# Shaping a nanobody against an Arm DNA-binding domain-containing protein

The target, an Arm DNA-binding domain-containing protein from Enterobacterales: MTQYRQQNNKNDGITQRNTDVLTDKKLKSLKPEGKLYKLSDRDGLYVAVSKTGVISFRYDYRFNRCRDTITFGRYSDDGITLAEARNLLLEAKKLLNSGVSPASS

The starting nanobody: EVQLVESGGGLVQPGGSLRLSCAASGGTFSYSRMGWFRQAPGKEREFVAAIKLSDGSAAYADSVKGRFTISADNSKNTAYLQMNSLKPEDTAVYYCAKFLGDLVSDWGQGTLVTVSS

Predicted complex (target, then binder):
Amino acid sequence: MTQYRQQNNKNDGITQRNTDVLTDKKLKSLKPEGKLYKLSDRDGLYVAVSKTGVISFRYDYRFNRCRDTITFGRYSDDGITLAEARNLLLEAKKLLNSGVSPASS
Amino acid sequence: EVQLVESGGGLVQPGGSLRLSCAASGGTFSYSRMGWFRQAPGKEREFVAAIKLSDGSAAYADSVKGRFTISADNSKNTAYLQMNSLKPEDTAVYYCAKFLGDLVSDWGQGTLVTVSS
């Protein structure tokens, strides 16, 4: 069992949850750790920190029995803020609640 | 419900210019990108350009860089694609898109651009 791996076809928060949400201070302190790792925010939003230290905001979702991941953007000078990522998550959840895939056309 | 309405397509000679517009309504666009894809007959739909509405930052496909300019008017929820130095290979149906992160959440109906002598 891996606490930090995405698991296709599961729809629960598999990793142990904690009540700490992310802050800009915490995000700025994150360092590469030689392999990809993930930290949760709230409501299913998380960041993935790559082997080279690239921080991306992500959300795993299920639509019509398919699992997929939205990447909202990077936490960087030319990326998006934590607040923007949280607002994009709200928009994604509205689409999913209405029965529309975020990737549909 | 989000609606995207493109305009500005048409027939133009090589070396000419066109300006596409995409008016968006029925949603919140403050944190979103808008942009264009294009699809030539028998080919896959390909990315052309996108702009982040909050700060005006833009990205372009290599094939259009230096010739196309994307811009936005946030007060009208409208994105513009200025297409200069058009080539026959730019002939395609151009689709407006609203992004939700790395995914397209909404598509326009498309506007045909034909570059032919």
């Amino acid at each position: 069992m891996t606490q930090y791996r995405q698991q296709n076809n599961k729809n629960d928060g598999i990793t142990q949850r904690n009540t700490d949400v992310l802050t800009d201070k915490k995000l700025k302190s994150l360092k590469p750790e030689g392999k990809l790792y993930k930290l949760s925010d709230r409501d299913g939003l998380y960041v993935a920190v790559s082997k080279t230290g690239v921080i991306s905001f992500r959300y795993d979702y299920r639509f019509n029995r398919c699992r997929d991941t939205i990447t909202f953007g990077r936490y960087s000078d030319d990326g998006i803020t934590l607040a923007e990522a949280r607002n994009l998550l709200l928009e994604a959840k509205k689409l999913l609640n209405s029965g529309v895939s975020p990737a549909s056309s | 419900e989000v609606q995207l309405v493109e305009s500005g397509g048409g027939l133009v000679q090589p070396g000419g210019s066109l300006r596409l517009s995409c008016a968006a309504s029925g949603g919140t666009f403050s944190y979103s990108r808008m942009g264009w894809f294009r699809q030539a007959p028998g080919k896959e739909r390909e990315f052309v350009a996108a702009i982040k509405l909050s700060d005006g930052s833009a990205a372009y496909a290599d094939s259009v860089k230096g010739r196309f300019t994307i811009s936005a008017d946030n007060s009208k929820n409208t994105a513009y694609l200025q297409m200069n130095s058009l080539k026959p290979e730019d002939t395609a149906v151009y689709y407006c898109a609203k992004f939700l992160g790395d995914l397209v959440s909404d598509w326009g109906q498309g506007t045909l651009v034909t570059v032919s002598s």

The site spans a helical face of the target (Glu84 to Leu95), a strand (Thr69 to Phe72) and nearby loops. The binder's CDR1 meets the helix, CDR2 reaches target Gly79 and Glu84, and CDR3 touches helix, strand and the loop around target Pro102. Numbering runs sequentially along each chain, not by an antibody scheme.

Nothing here is measured: all structures and effects on binding are model predictions. Each round makes a mutation in the baseline, the best design so far.

## Round 1

Binder Ser105 grazes target Leu95, Pro102 and Ser104. With valine in its place, is the complex more or less stable?

Less stable, the model predicts, so serine stays. The variant cannot be placed reliably; a branched, nonpolar side chain may suit this part of CDR3 poorly.

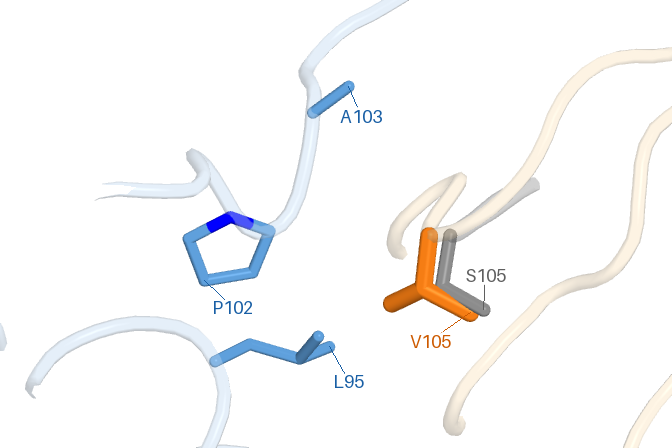
Valine (orange) in place of binder Ser105 (gray), with target Leu95, Pro102 and Ala103 (blue). Here and below, any dashes link polar atoms that lie close in one sampled model; the text counts only contacts that most of the models share.

## Round 2

Isoleucine goes in place of binder Val104, which brushes target Pro102, Ala103 and Ser104: gain, loss or wash?

A predicted wash, and valine stays. Isoleucine only skims target Pro102, Ser104 and Ser105, so its extra carbon probably buries little surface.

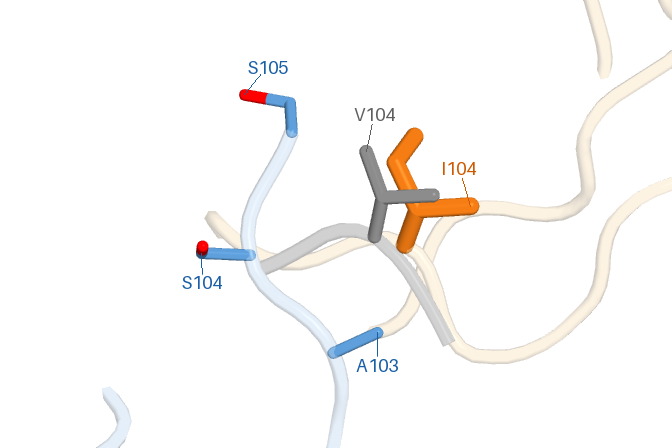
Isoleucine in place of binder Val104, with target Ala103, Ser104 and Ser105.

## Round 3

Binder Tyr31 rests against target Glu84, Asn87 and Leu88 and hydrogen-bonds to Asn87. Does histidine in its place weaken or strengthen binding?

It weakens predicted binding and is dropped. No dependable pose emerges; the smaller ring may cover the helix less well.

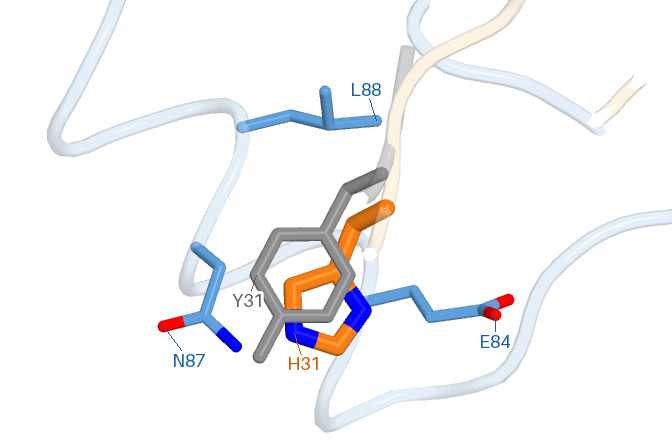
Histidine in place of binder Tyr31, with target Glu84, Asn87 and Leu88.

## Round 4

Binder Asp102 lies against target Thr71, hydrogen-bonding to its backbone through both backbone and side chain. Is the complex more or less stable with glutamate in its place?

Less stable in the model, so aspartate stays. The pose is uncertain. Glutamate keeps the charge, suggesting that its extra length overshoots the backbone partner.

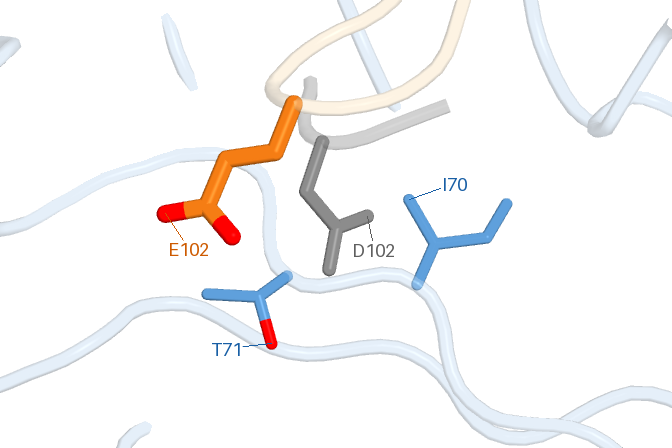
Glutamate in place of binder Asp102, with target Ile70 and Thr71.

## Round 5

Binder Leu100 nestles among target Phe72, Leu88, Glu91 and Ala92. Is arginine in its place a gain, loss or wash?

A computed loss, and leucine remains. The model finds no convincing arrangement, plausibly because this largely nonpolar patch accommodates a long, charged side chain badly.

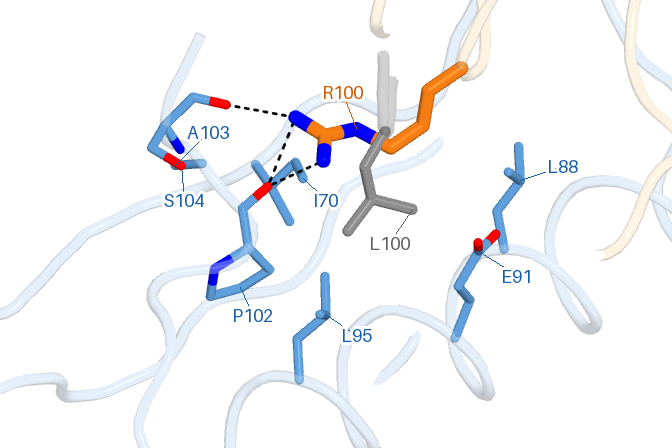
Arginine in place of binder Leu100, with target residues including Ile70, Leu88, Glu91 and Leu95.

## Round 6

Binder Ser32 only just reaches target Glu91. Does histidine in its place weaken or strengthen binding?

It greatly strengthens predicted binding and enters the baseline. His32 lies against target Leu88 and Glu91 and hydrogen-bonds to Glu91, probably filling space that serine leaves empty.

The pose also shifts. Binder Leu103 trades target Ala103 for Leu95, binder Tyr31 loses its hydrogen bond to target Asn87, and binder Lys52 loses its salt bridge to target Glu84. The new contacts apparently outweigh these losses.

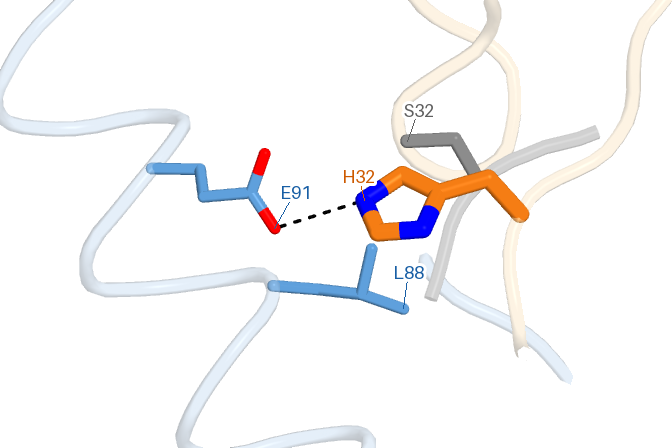
Histidine in place of binder Ser32, with target Leu88 and Glu91.

## Round 7

Binder Gly101 lightly touches target Thr71 and Phe72. Does asparagine in its place make the complex more or less stable?

Far less stable, by prediction, so glycine stays. No trustworthy pose results; there may be no room for a side chain beside the strand.

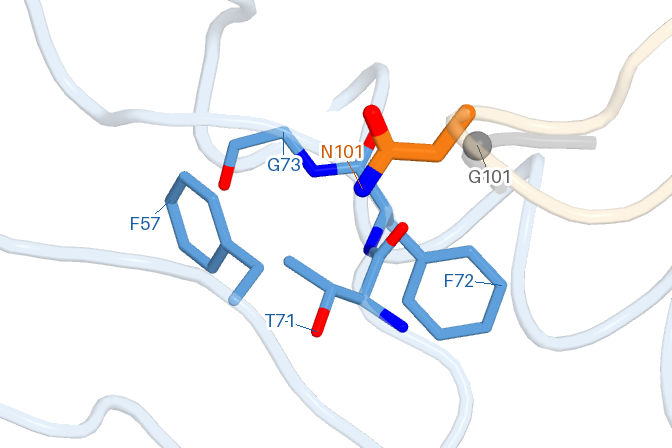
Asparagine in place of binder Gly101, overlaid on the earlier pose, with target Phe57, Thr71, Phe72 and Gly73.

## Round 8

In the shifted pose, binder Val104 grazes target Leu95. Is isoleucine in its place now a gain, loss or wash?

Again a predicted wash, leaving valine in place. Isoleucine brushes target Leu95 and Pro102, seemingly too lightly to matter.

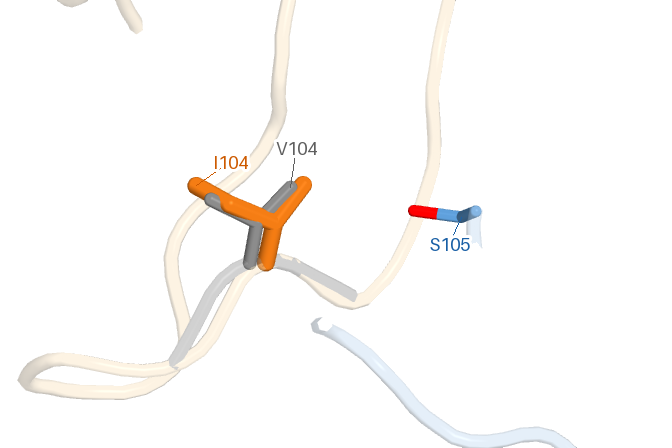
Isoleucine in place of binder Val104, with target Ser105.

## Round 9

Binder Asp102 still hydrogen-bonds to target Thr71. Does isoleucine in its place weaken or strengthen binding?

Predicted binding weakens sharply, and aspartate stays. The pose is unresolved. Isoleucine's side chain cannot hydrogen-bond, which likely leaves the strand's backbone short of a partner.

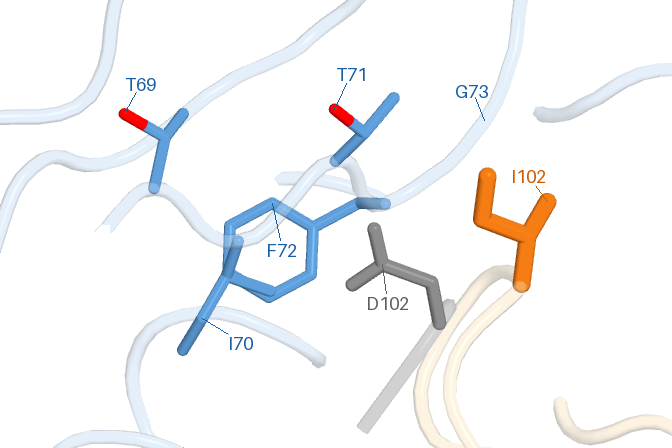
Isoleucine in place of binder Asp102, with target Thr69 through Gly73.

## Round 10

Binder His32 contacts target Leu88 and hydrogen-bonds to target Glu91. With phenylalanine in its place, is the complex more or less stable?

Less stable, as computed, so histidine remains. Phenylalanine still meets both residues, but the hydrogen bond goes, as does binder Lys98's salt bridge to Glu91. A polar ring seems to suit this acidic neighbor better.

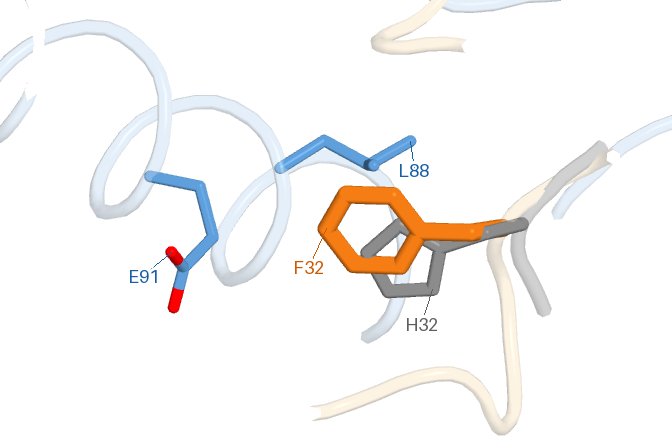
Phenylalanine in place of binder His32, with target Leu88 and Glu91.

## Round 11

Tyrosine goes in place of binder Gly101, which skims target Thr71 and Phe72: gain, loss or wash?

A large predicted loss, and glycine stays. The model cannot settle on a pose, perhaps because the ring crowds CDR3 off the strand.

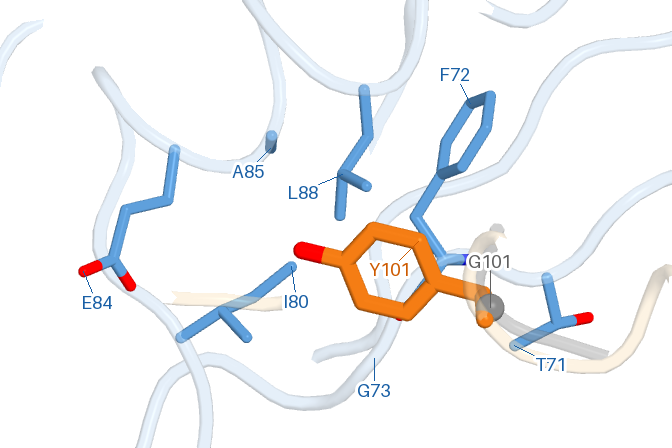
Tyrosine in place of binder Gly101, overlaid on the earlier pose, with target residues including Thr71, Phe72, Ile80 and Leu88.

## Round 12

Does tyrosine in place of binder His32, the partner of target Leu88 and Glu91, weaken or strengthen binding?

It greatly weakens modelled binding and is discarded. Tyrosine holds no consistent contact with the target. Since phenylalanine keeps the packing, the added hydroxyl may make the side chain too long to fit.

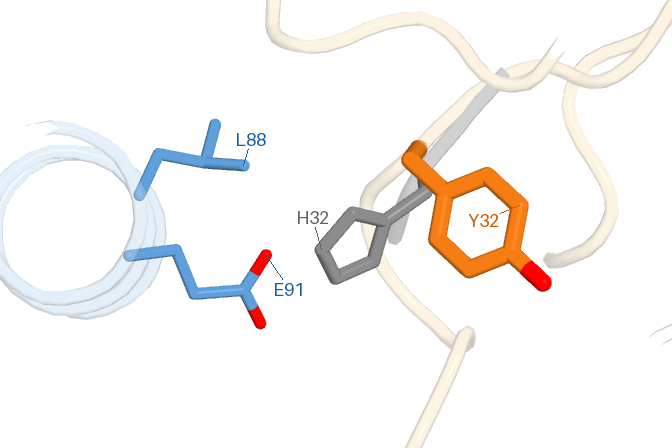
Tyrosine in place of binder His32, with target Leu88 and Glu91.

## Round 13

Binder Tyr31 still covers target Glu84, Asn87 and Leu88. Is the complex more or less stable with arginine in its place?

Much less stable in the prediction, so tyrosine stays. The placement is unreliable. Despite nearby target glutamates, positive charge seems a poor substitute for a broad aromatic face.

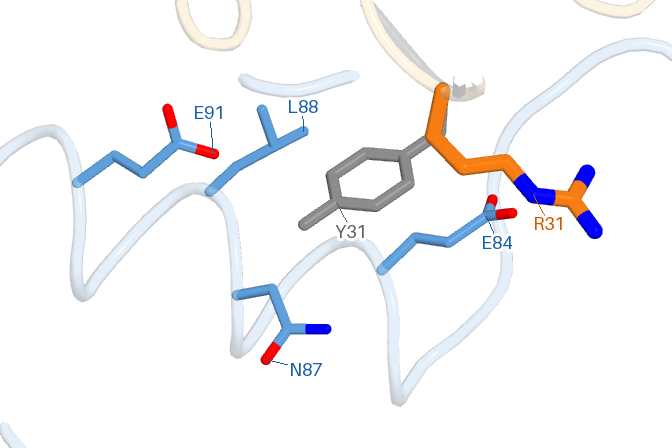
Arginine in place of binder Tyr31, overlaid on the earlier pose, with target Glu84, Asn87, Leu88 and Glu91.

## Round 14

Binder Phe99 has no lasting contact with the target. Is leucine in its place a gain, loss or wash?

A predicted gain, and Leu99 joins the baseline. It makes no regular target contact either, so contacts do not explain the result. An effect on CDR3's shape is possible.

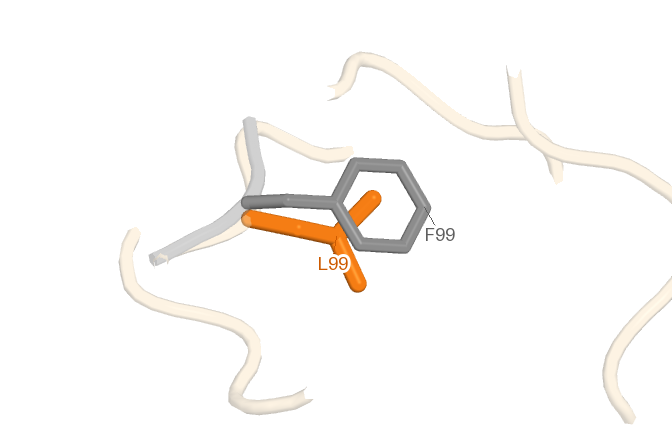
Leucine in place of binder Phe99, with no target residue near enough to draw.

## Round 15

Binder Asp55, in CDR2, brushes target Asp78. Does glycine in its place weaken or strengthen binding?

It strengthens computed binding and is carried forward. Gly55 has no persistent target contact, so the benefit may come from removing repulsion between the aspartates.

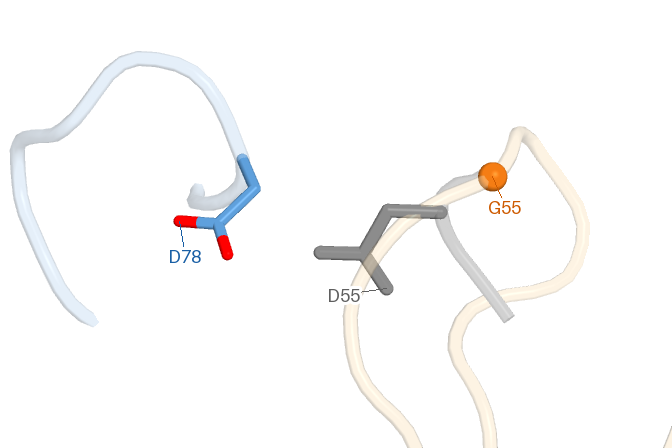
Glycine in place of binder Asp55, with target Asp78.

## Round 16

Binder Ser105 now just grazes target Leu95. Does arginine in its place make the complex more or less stable?

Far less stable, the model says, and serine remains. Arginine scarcely reaches target Glu91, while binder Leu103 slips from target Leu95 back to Ala103. As with valine, a larger side chain may disturb how CDR3 sits.

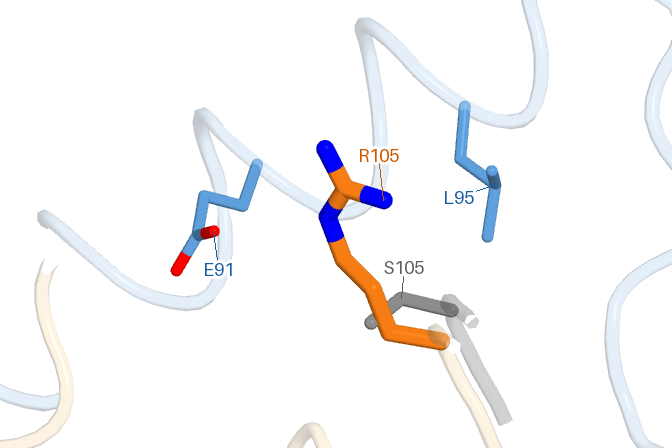
Arginine in place of binder Ser105, with target Glu91 and Leu95.

## Round 17

Histidine goes in place of binder Asp102, which hydrogen-bonds to target Thr71's backbone: gain, loss or wash?

A heavy predicted loss, so aspartate stays. No credible pose appears. Histidine can hydrogen-bond, but probably not with the geometry of a short carboxylate.

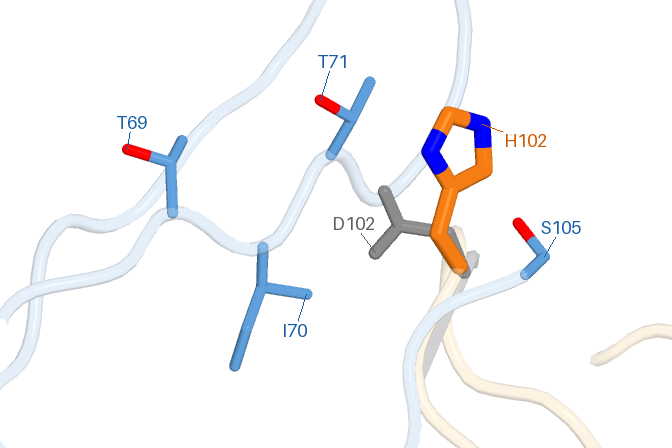
Histidine in place of binder Asp102, overlaid on the earlier pose, with target Thr69, Ile70, Thr71 and Ser105.

## Round 18

Binder Ser57 lightly touches target Asp78. Does aspartate in its place weaken or strengthen binding?

Neither: predicted binding is about steady, and serine stays. Asp57 forms a salt bridge with target Arg74 but sits near target Asp78, so attraction and repulsion may cancel.

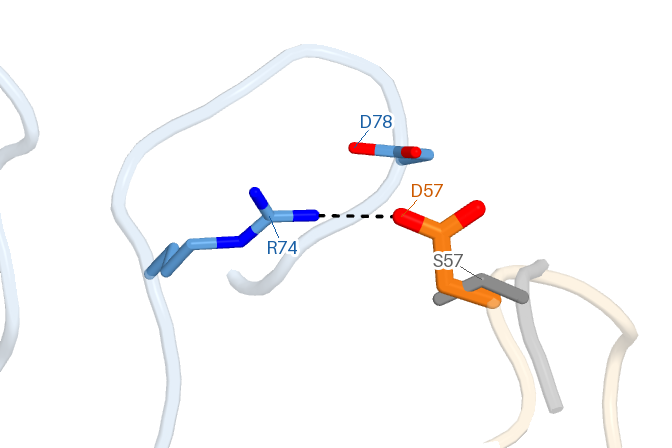
Aspartate in place of binder Ser57, with target Arg74 and Asp78.

## Round 19

With glutamate in place of binder Gly101, which brushes target Thr71 and Phe72, is the complex more or less stable?

Much less stable, by computation, and glycine remains. As with asparagine and tyrosine, the pose is uncertain, suggesting tight space or a backbone shape that needs glycine.

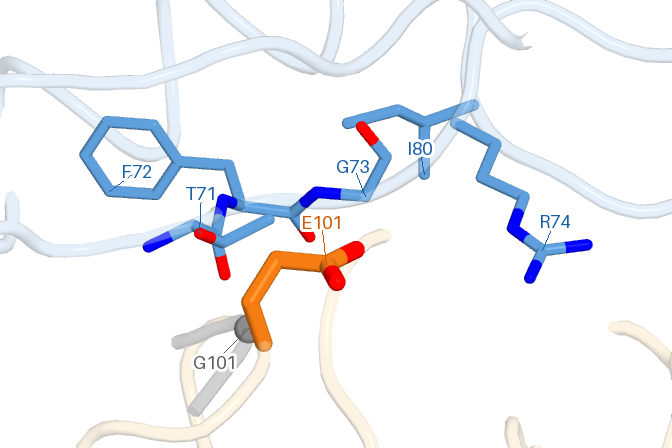
Glutamate in place of binder Gly101, overlaid on the earlier pose, with target Thr71 through Arg74 and Ile80.

## What this target wants

The best design carries histidine in place of Ser32, glycine in place of Asp55 and leucine in place of Phe99. It is predicted to bind far better than the start, with a confidently modelled interface.

Its sequence: EVQLVESGGGLVQPGGSLRLSCAASGGTFSYHRMGWFRQAPGKEREFVAAIKLSGGSAAYADSVKGRFTISADNSKNTAYLQMNSLKPEDTAVYYCAKLLGDLVSDWGQGTLVTVSS

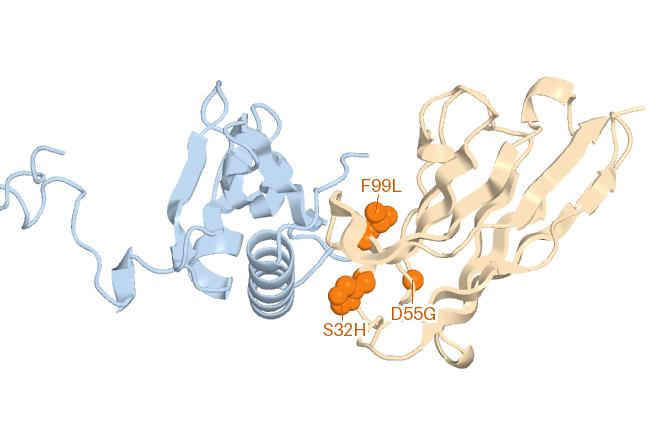
The final complex, with the target pale blue, the binder pale orange and the changed side chains as orange spheres.

Along the target helix, the predictions favor a broad aromatic at binder position 31 (tyrosine), a compact hydrogen-bonding ring at 32 (histidine) and a nonpolar side chain at 100 (leucine). All meet target Leu88. Binder Lys98 pairs with target Glu91, binder Lys52 bonds to target Gly79's backbone, and binder Leu103 lies against target Ile70, Ala92, Leu95 and Pro102, though no round tests these positions.

At the target strand, the predictions favor binder Gly101 followed by Asp102, whose short side chain reaches the backbone of target Thr71. Elsewhere in the binder they prefer leucine at 99, glycine at 55 and a small serine at 105, while valine and isoleucine serve about equally at 104.

They disfavor the side chains tried at binder position 101, replacements for Asp102, larger rings at 32, histidine at 31, and arginine at 31, 100 or 105. Negative charge near target Asp78 brings no predicted benefit, even when it gains a salt bridge.